Student: The target is the RNase III domain of Dicer from Schizosaccharomyces pombe.

Target sequence: SSYIEETIGYSFKNKKLLHLAFIHPSMMSQQGIYENYQQLEFLGDAVLDYIIVQYLYKKYPNATSGELTDYKSFYVCNKSLSYIGFVLNLHKYIQHESAAMCDAIFEYQELIEAFRETASENPWFWFEIDSPKFISDTLEAMICAIFLDSG

Starting minibinder: MEEKKKLKEEIKKTIEEIDKEREKLIEKVESGKATSEDYIKLFLLRILKTMLKEFGGFEEYSRVIIDFAKELLK

A model of the two together, with the target as the first chain:
Amino acid sequence: SSYIEETIGYSFKNKKLLHLAFIHPSMMSQQGIYENYQQLEFLGDAVLDYIIVQYLYKKYPNATSGELTDYKSFYVCNKSLSYIGFVLNLHKYIQHESAAMCDAIFEYQELIEAFRETASENPWFWFEIDSPKFISDTLEAMICAIFLDSG
Amino acid sequence: MEEKKKLKEEIKKTIEEIDKEREKLIEKVESGKATSEDYIKLFLLRILKTMLKEFGGFEEYSRVIIDFAKELLK
Repeated sequence: SSYIEETIGYSFKNKKLLHLAFIHPSMMSQQGIYENYQQLEFLGDAVLDYIIVQYLYKKYPNATSGELTDYKSFYVCNKSLSYIGFVLNLHKYIQHESAAMCDAIFEYQELIEAFRETASENPWFWFEIDSPKFISDTLEAMICAIFLDSG
Repeated sequence: MEEKKKLKEEIKKTIEEIDKEREKLIEKVESGKATSEDYIKLFLLRILKTMLKEFGGFEEYSRVIIDFAKELLK
């Protein structure tokens, strides 16, 4: 919790929002767990989109809406958000009950290490790796948690 | 080689600008004047810095991140 708040630069007034952002839907099968990060993720995605679209609109005043949508997808994609969440060790705080998720994190780590050996020769290495979407979902949920708690 | 050197210098400069803005935002936080938008900006700047450090060897991706960082710093 303290590591997370230092990493994101925000100290939560309502610590329950922080914890909720890290509860994966797989925890819903556990007794006493009735909420997860999905509602936060949904709103967080919209908050992030608003910020990105606002900056793209200013940067590309002559772009069509289709071009702006393409630019947004390039700037912010699940694969890069998952990688950043992994590098910042945020994946370690995700609460889940899934052997498949443990396997996905392990496989992701292995692929990252393999591509690092060739990274200077492959500018698109992050597109070639299957990334655990639940890590990017957590980052979007964190954005929402910050938005709600600080507002 | 000149292009790679120029990019590395631009990445370094952009990281320095990000760090400078993050320090300003942290001061706003410590003084109690930070808004929700300031906190989200602080987190986004952390993400962008990490991307530049991890993906800085990839010219096309680095330029996208640099451009976005410069817009955010305005």

Tutor: Every structure and every shift in binding here is a computed prediction, not a measurement.

Student: Binder S36, in helix 2, hydrogen-bonds to target S150 and the backbone of S150 and G151. Does S36Y weaken or strengthen binding?

Tutor: It weakens predicted binding, so the starting design remains our baseline, the best so far. The mutant cannot be placed reliably, but a bulky ring may be unable to reproduce serine's close hydrogen bonds.

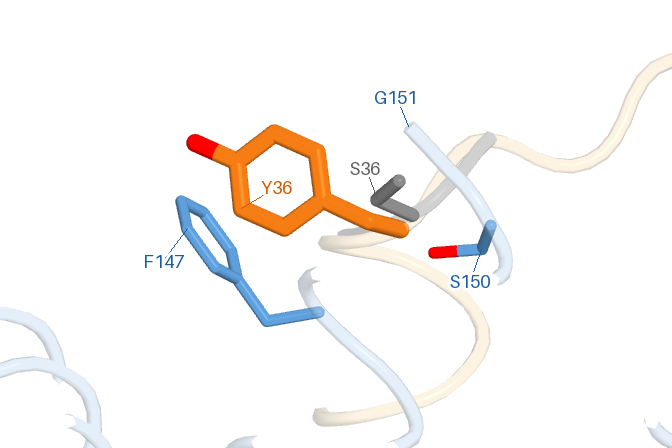
Binder S36Y, with the old side chain gray and the new one orange, beside target F147, S150 and G151 in blue. Throughout, dashed lines are the polar contacts of just the one model drawn; the text goes by what most predictions agree on, which may be fewer bonds.

Student: In helix 3, binder F68 rests against target I52, Y55 and Y75. What would you anticipate from F68L?

Tutor: A predicted improvement, making this the baseline. Leucine keeps only Y55, which binder D67 now also touches and hydrogen-bonds to. The helix may settle differently, though with some packing lost elsewhere too, the contacts don't fully explain the gain.

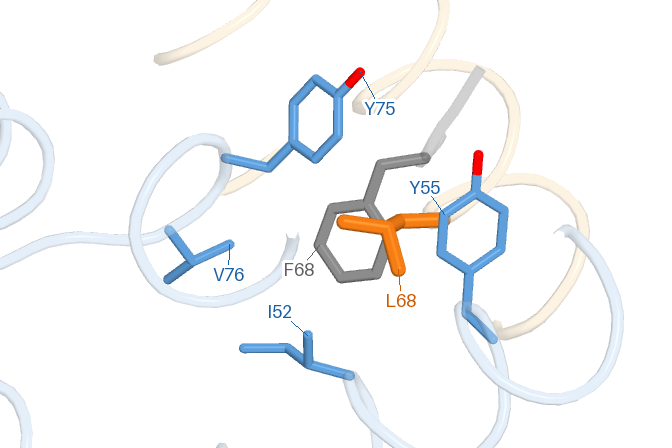
Binder F68L with target I52, Y55, Y75 and V76.

Student: Binder V29, in helix 1, has no lasting target contact. Binder Y61, in helix 3, touches target Y75, W126 and F127 and hydrogen-bonds to S80 and the Y75 backbone. Does V29I+Y61F outperform the baseline?

Tutor: No, it is predicted to underperform, and its bound position is uncertain. Phenylalanine lacks tyrosine's hydrogen-bonding hydroxyl, a plausible cause, though neither swap is tested alone.

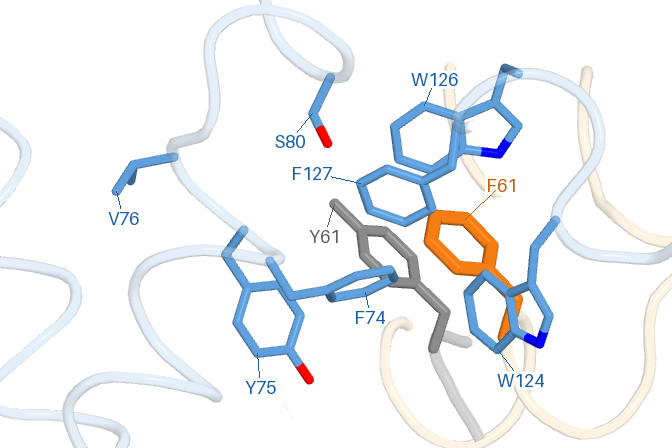
Binder Y61F with target Y75, S80, W126 and F127.

Student: In helix 2, binder L42 grazes target I8 and G9, while binder T50 sits against target I84. Is complex formation favoured or disfavoured by L42I+T50W?

Tutor: Strongly disfavoured in the prediction, with no dependable bound structure. Tryptophan may be too large for the space beside I84, but the other swap could contribute.

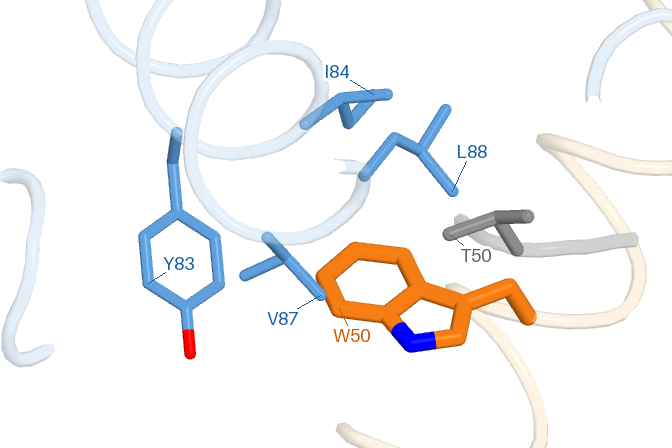
Binder T50W with target Y83, I84, V87 and L88.

Student: On the same helix, binder F43 nestles among target I8, M142, I143 and I146, and binder R46 brushes target T7 and L88. Would F43W+R46Y be a stronger or weaker candidate?

Tutor: Much weaker, the prediction suggests, and the new contacts are unclear. A hydrophobic patch that suits phenylalanine may lack room for tryptophan, although the two swaps can't be separated.

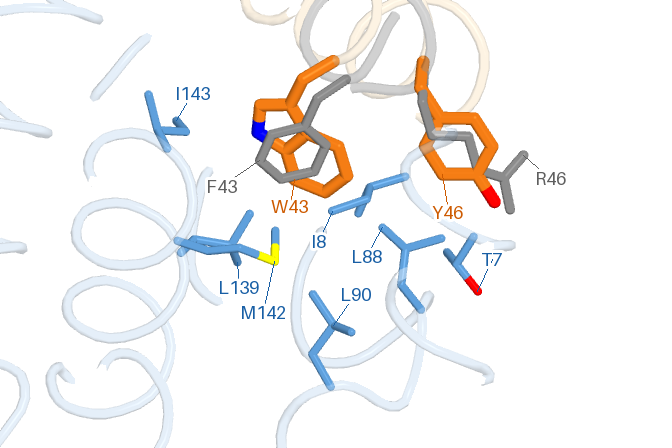
Binder F43W+R46Y with target T7, I8, L88, M142 and I143.

Student: Binder T50 touches target I84. One turn along, binder E54 lies against target Y83 and V87, hydrogen-bonds to Y83 and forms a salt bridge with R116. How does T50I+E54Q look?

Tutor: Poor; predicted binding deteriorates sharply, and no convincing arrangement emerges. Glutamine lacks the charge for the salt bridge, and isoleucine replaces a hydroxyl with hydrocarbon bulk. Either could matter.

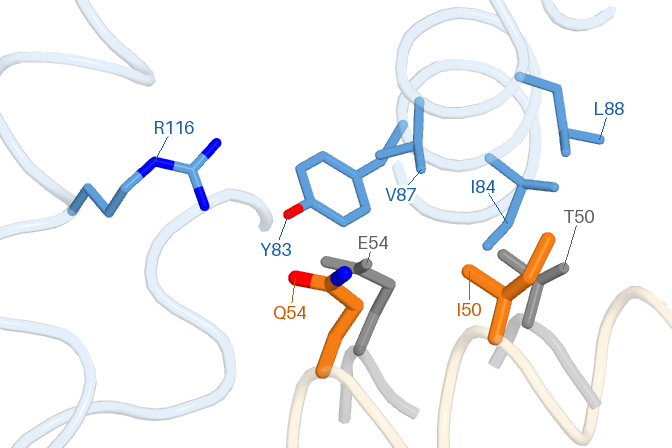
Binder T50I+E54Q with target Y83, I84, V87 and R116.

Student: Binder S36 hydrogen-bonds to target S150 and G151, and binder V64, in helix 3, meets target Y55 and Y75. Does S36E+V64A weaken or strengthen binding?

Tutor: It greatly weakens predicted binding, so the baseline still carries only F68L. There is no trustworthy structure to inspect. Glutamate may be too long for serine's hydrogen bonds, or alanine may give up useful packing.

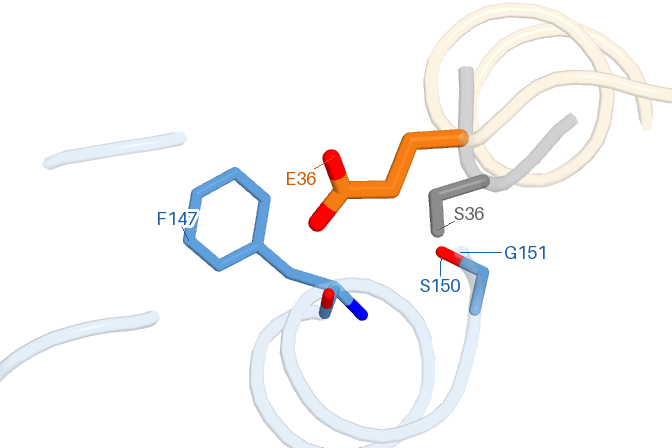
Binder S36E with target F147, S150 and G151.

Student: Binder G57, in a loop, has no regular target partner, and binder V64 still meets target Y55 and Y75. What would you expect from G57D+V64A?

Tutor: An improvement in computed binding, and both swaps join the baseline. D57 lightly touches target P123, while A64 lies against target F74 and Y75. Aspartate might restrain the loop, or alanine might fit the rings more closely. Since V64A is tolerated here, S36E becomes the likelier cause of the previous decline.

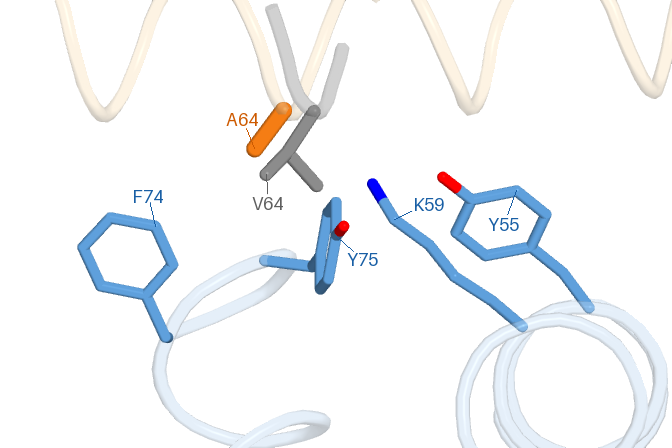
Binder V64A with target Y55, K59, F74 and Y75.

Student: Binder L68 now touches target I52, while binder E71, also in helix 3, touches target Y55 and forms a salt bridge with K58. Is it fair to say L68W+E71M outperforms the baseline?

Tutor: No, predicted performance is on par, so neither swap is kept. W68 reaches target I52, Y75 and V76, and M71 lies along Y55, L56 and K59. The added packing may just offset the lost salt bridge.

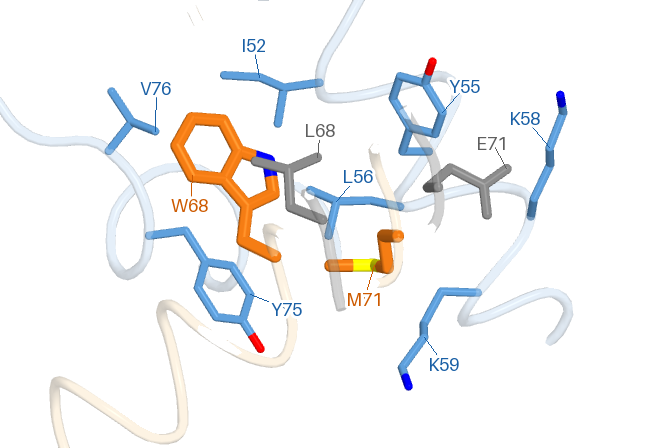
Binder L68W+E71M with target I52, Y55, K58, K59 and Y75.

Student: Binder Y39, in helix 2, leans on target loop residues Y10 and S150. Does Y39M favour or disfavour complex formation?

Tutor: Neither; modelled binding is about the same, and the baseline stands. Methionine keeps both partners, suggesting that this packing doesn't require a ring.

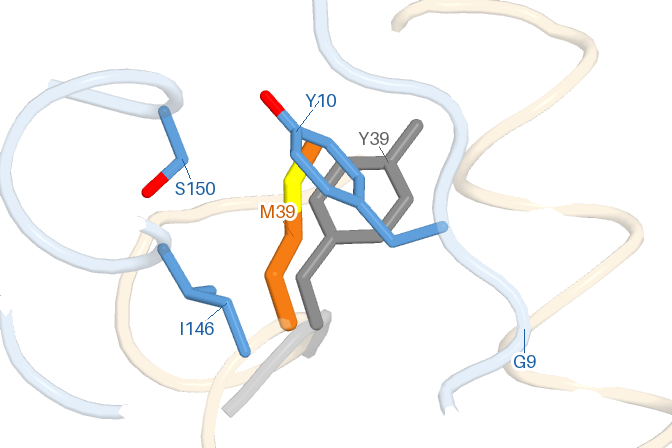
Binder Y39M with target G9, Y10, I146 and S150.

Student: Next to Y39, with those same contacts, binder I40 touches target F147. Would Y39R+I40V be a stronger or weaker candidate?

Tutor: Far stronger, by prediction, and it becomes the baseline. R39 keeps target Y10 and hydrogen-bonds to the backbone of I146, F147 and D149, while V40 fits against target V47, I143 and F147. Arginine's positive tip suits the carbonyl oxygens exposed where a helix ends, which may explain the gain, though valine could share the credit.

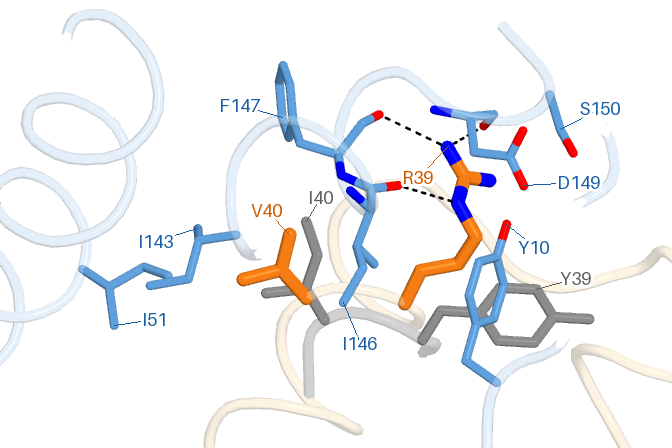
Binder Y39R+I40V with target Y10, I143, I146, F147 and D149.

Student: Binder E71 still touches target Y55 and pairs with K58. How does E71D look for binding?

Tutor: Promising: predicted binding improves, and the swap is carried forward. Aspartate retains both the Y55 contact and the salt bridge. Its shorter chain might lose less freedom on binding, but the contacts offer no clear explanation.

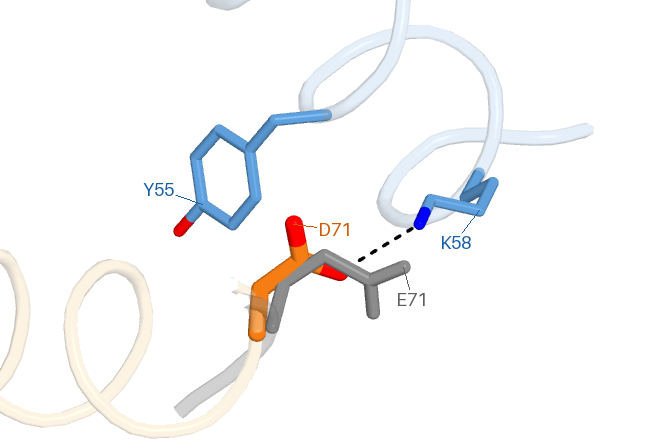
Binder E71D with target Y55 and K58.

Student: Binder F43 now sits among target I8, L88, L139, M142, I143 and I146. In the binder's loop, F58 touches target A119, S120 and P123. Does F43M+F58I weaken or strengthen binding?

Tutor: It weakens modelled binding by a wide margin. M43 retains only target I8 and I146, and I58 only P123. Flexible methionine probably fills the hydrophobic patch less well than a flat ring, though losing either ring could be responsible.

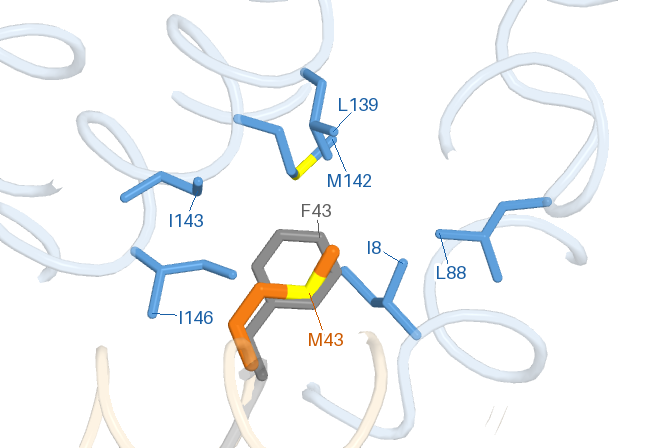
Binder F43M with target I8, L88, L139, M142, I143 and I146.

Student: In this baseline, binder V29 contacts target Y10. What outcome would you anticipate for V29L?

Tutor: Essentially no predicted change, so valine stays. Leucine also touches Y10, and its extra carbon apparently adds little.

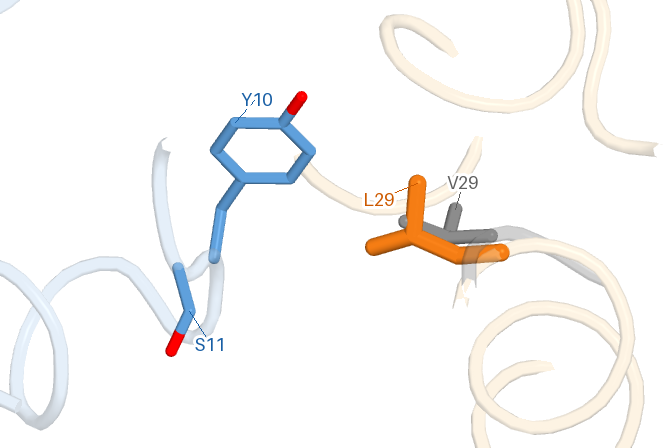
Binder V29L with target Y10 and S11.

Student: Binder E37, in helix 2, makes no consistent target contact, and binder F58 still touches target A119, S120 and P123. Does E37L+F58A outperform the baseline?

Tutor: Yes, it is predicted to, and it takes over as the baseline. L37 meets target F147, while A58 sits against target P123, W124 and W126. Leucine may cover exposed hydrophobic surface, and alanine may let the loop reseat; their shares are unknown. The ring at 58 seems dispensable, which points toward F43M in the earlier decline.

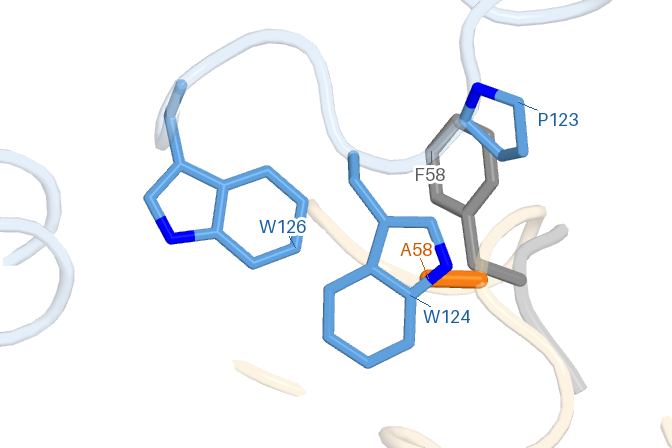
Binder F58A, with the old binder overlaid on the new pose, beside target P123, W124 and W126.

Student: Binder A64 lies against target F74 and Y75. Is complex formation favoured or disfavoured by A64L?

Tutor: Disfavoured, according to the prediction. Leucine keeps only F74, and binder I47 and T50 lose packing elsewhere. The larger side chain may nudge the binder out of position.

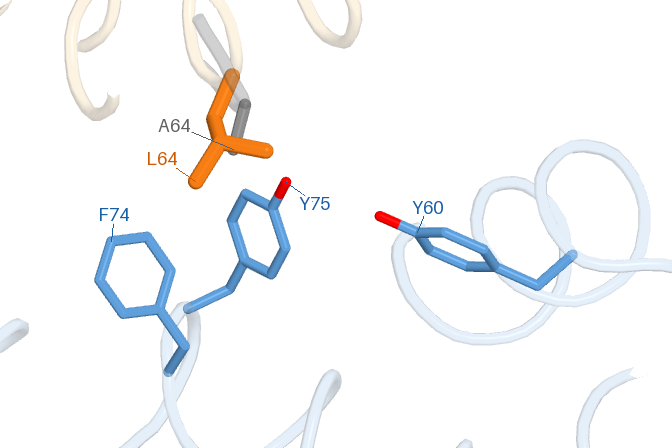
Binder A64L with target Y60, F74 and Y75.

Student: Binder Y61 now touches target F74, W124 and W126, and hydrogen-bonds to S80 and the F74 backbone. Would Y61L make a stronger or weaker candidate?

Tutor: A far weaker one in the prediction. Leucine still touches F74 and W124 but loses W126 and the hydrogen bonds. Together with the mutant containing Y61F, this suggests that the hydroxyl matters, perhaps along with the ring that positions it.

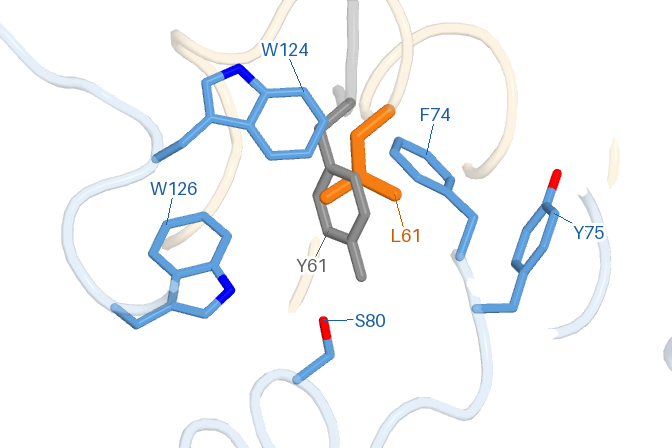
Binder Y61L with target F74, S80, W124 and W126.

Student: Which design is best overall?

Tutor: The one carrying E37L+Y39R+I40V+G57D+F58A+V64A+F68L+E71D. It is predicted to bind far better than the start, and its interface is modelled with confidence.

Final sequence: MEEKKKLKEEIKKTIEEIDKEREKLIEKVESGKATSLDRVKLFLLRILKTMLKEFGDAEEYSRAIIDLAKDLLK

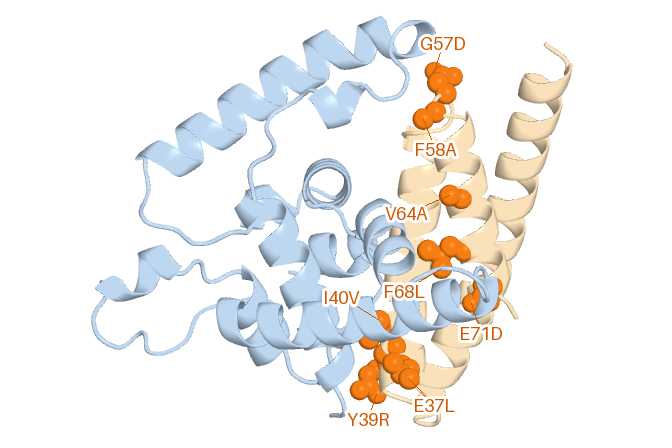
The whole final complex, with the target pale blue, the binder pale orange and side chains that differ from the start as orange spheres.

Student: So what does this target want from a binder?

Tutor: Along binder helix 2, the predictions favour hydrophobic packing flanked by polar anchors. Phenylalanine at 43 covers the patch around target L139, M142 and I143, while leucine at 37 and valine at 40 meet target F147. At one end, a small serine at 36 and arginine at 39 hydrogen-bond to the target backbone. At the other, threonine at 50 sits against target I84 and V87, and glutamate at 54 pairs with target R116.

In the binder's loop and helix 3, they favour aspartate at 57 and alanine at 58 beside target P123, tyrosine at 61 for aromatic packing and hydrogen bonding, and alanine at 64 against target F74 and Y75. Leucine at 68 and aspartate at 71 meet target Y55, with the acid also pairing with target K58.

The predictions argue against bulk at binder positions 36 and 64, and against replacing Y61. Replacing F43, enlarging T50 and neutralizing E54 also look risky, though these lessons, like the preferences at 37, 39, 40, 57 and 58, rest on paired swaps and are less certain.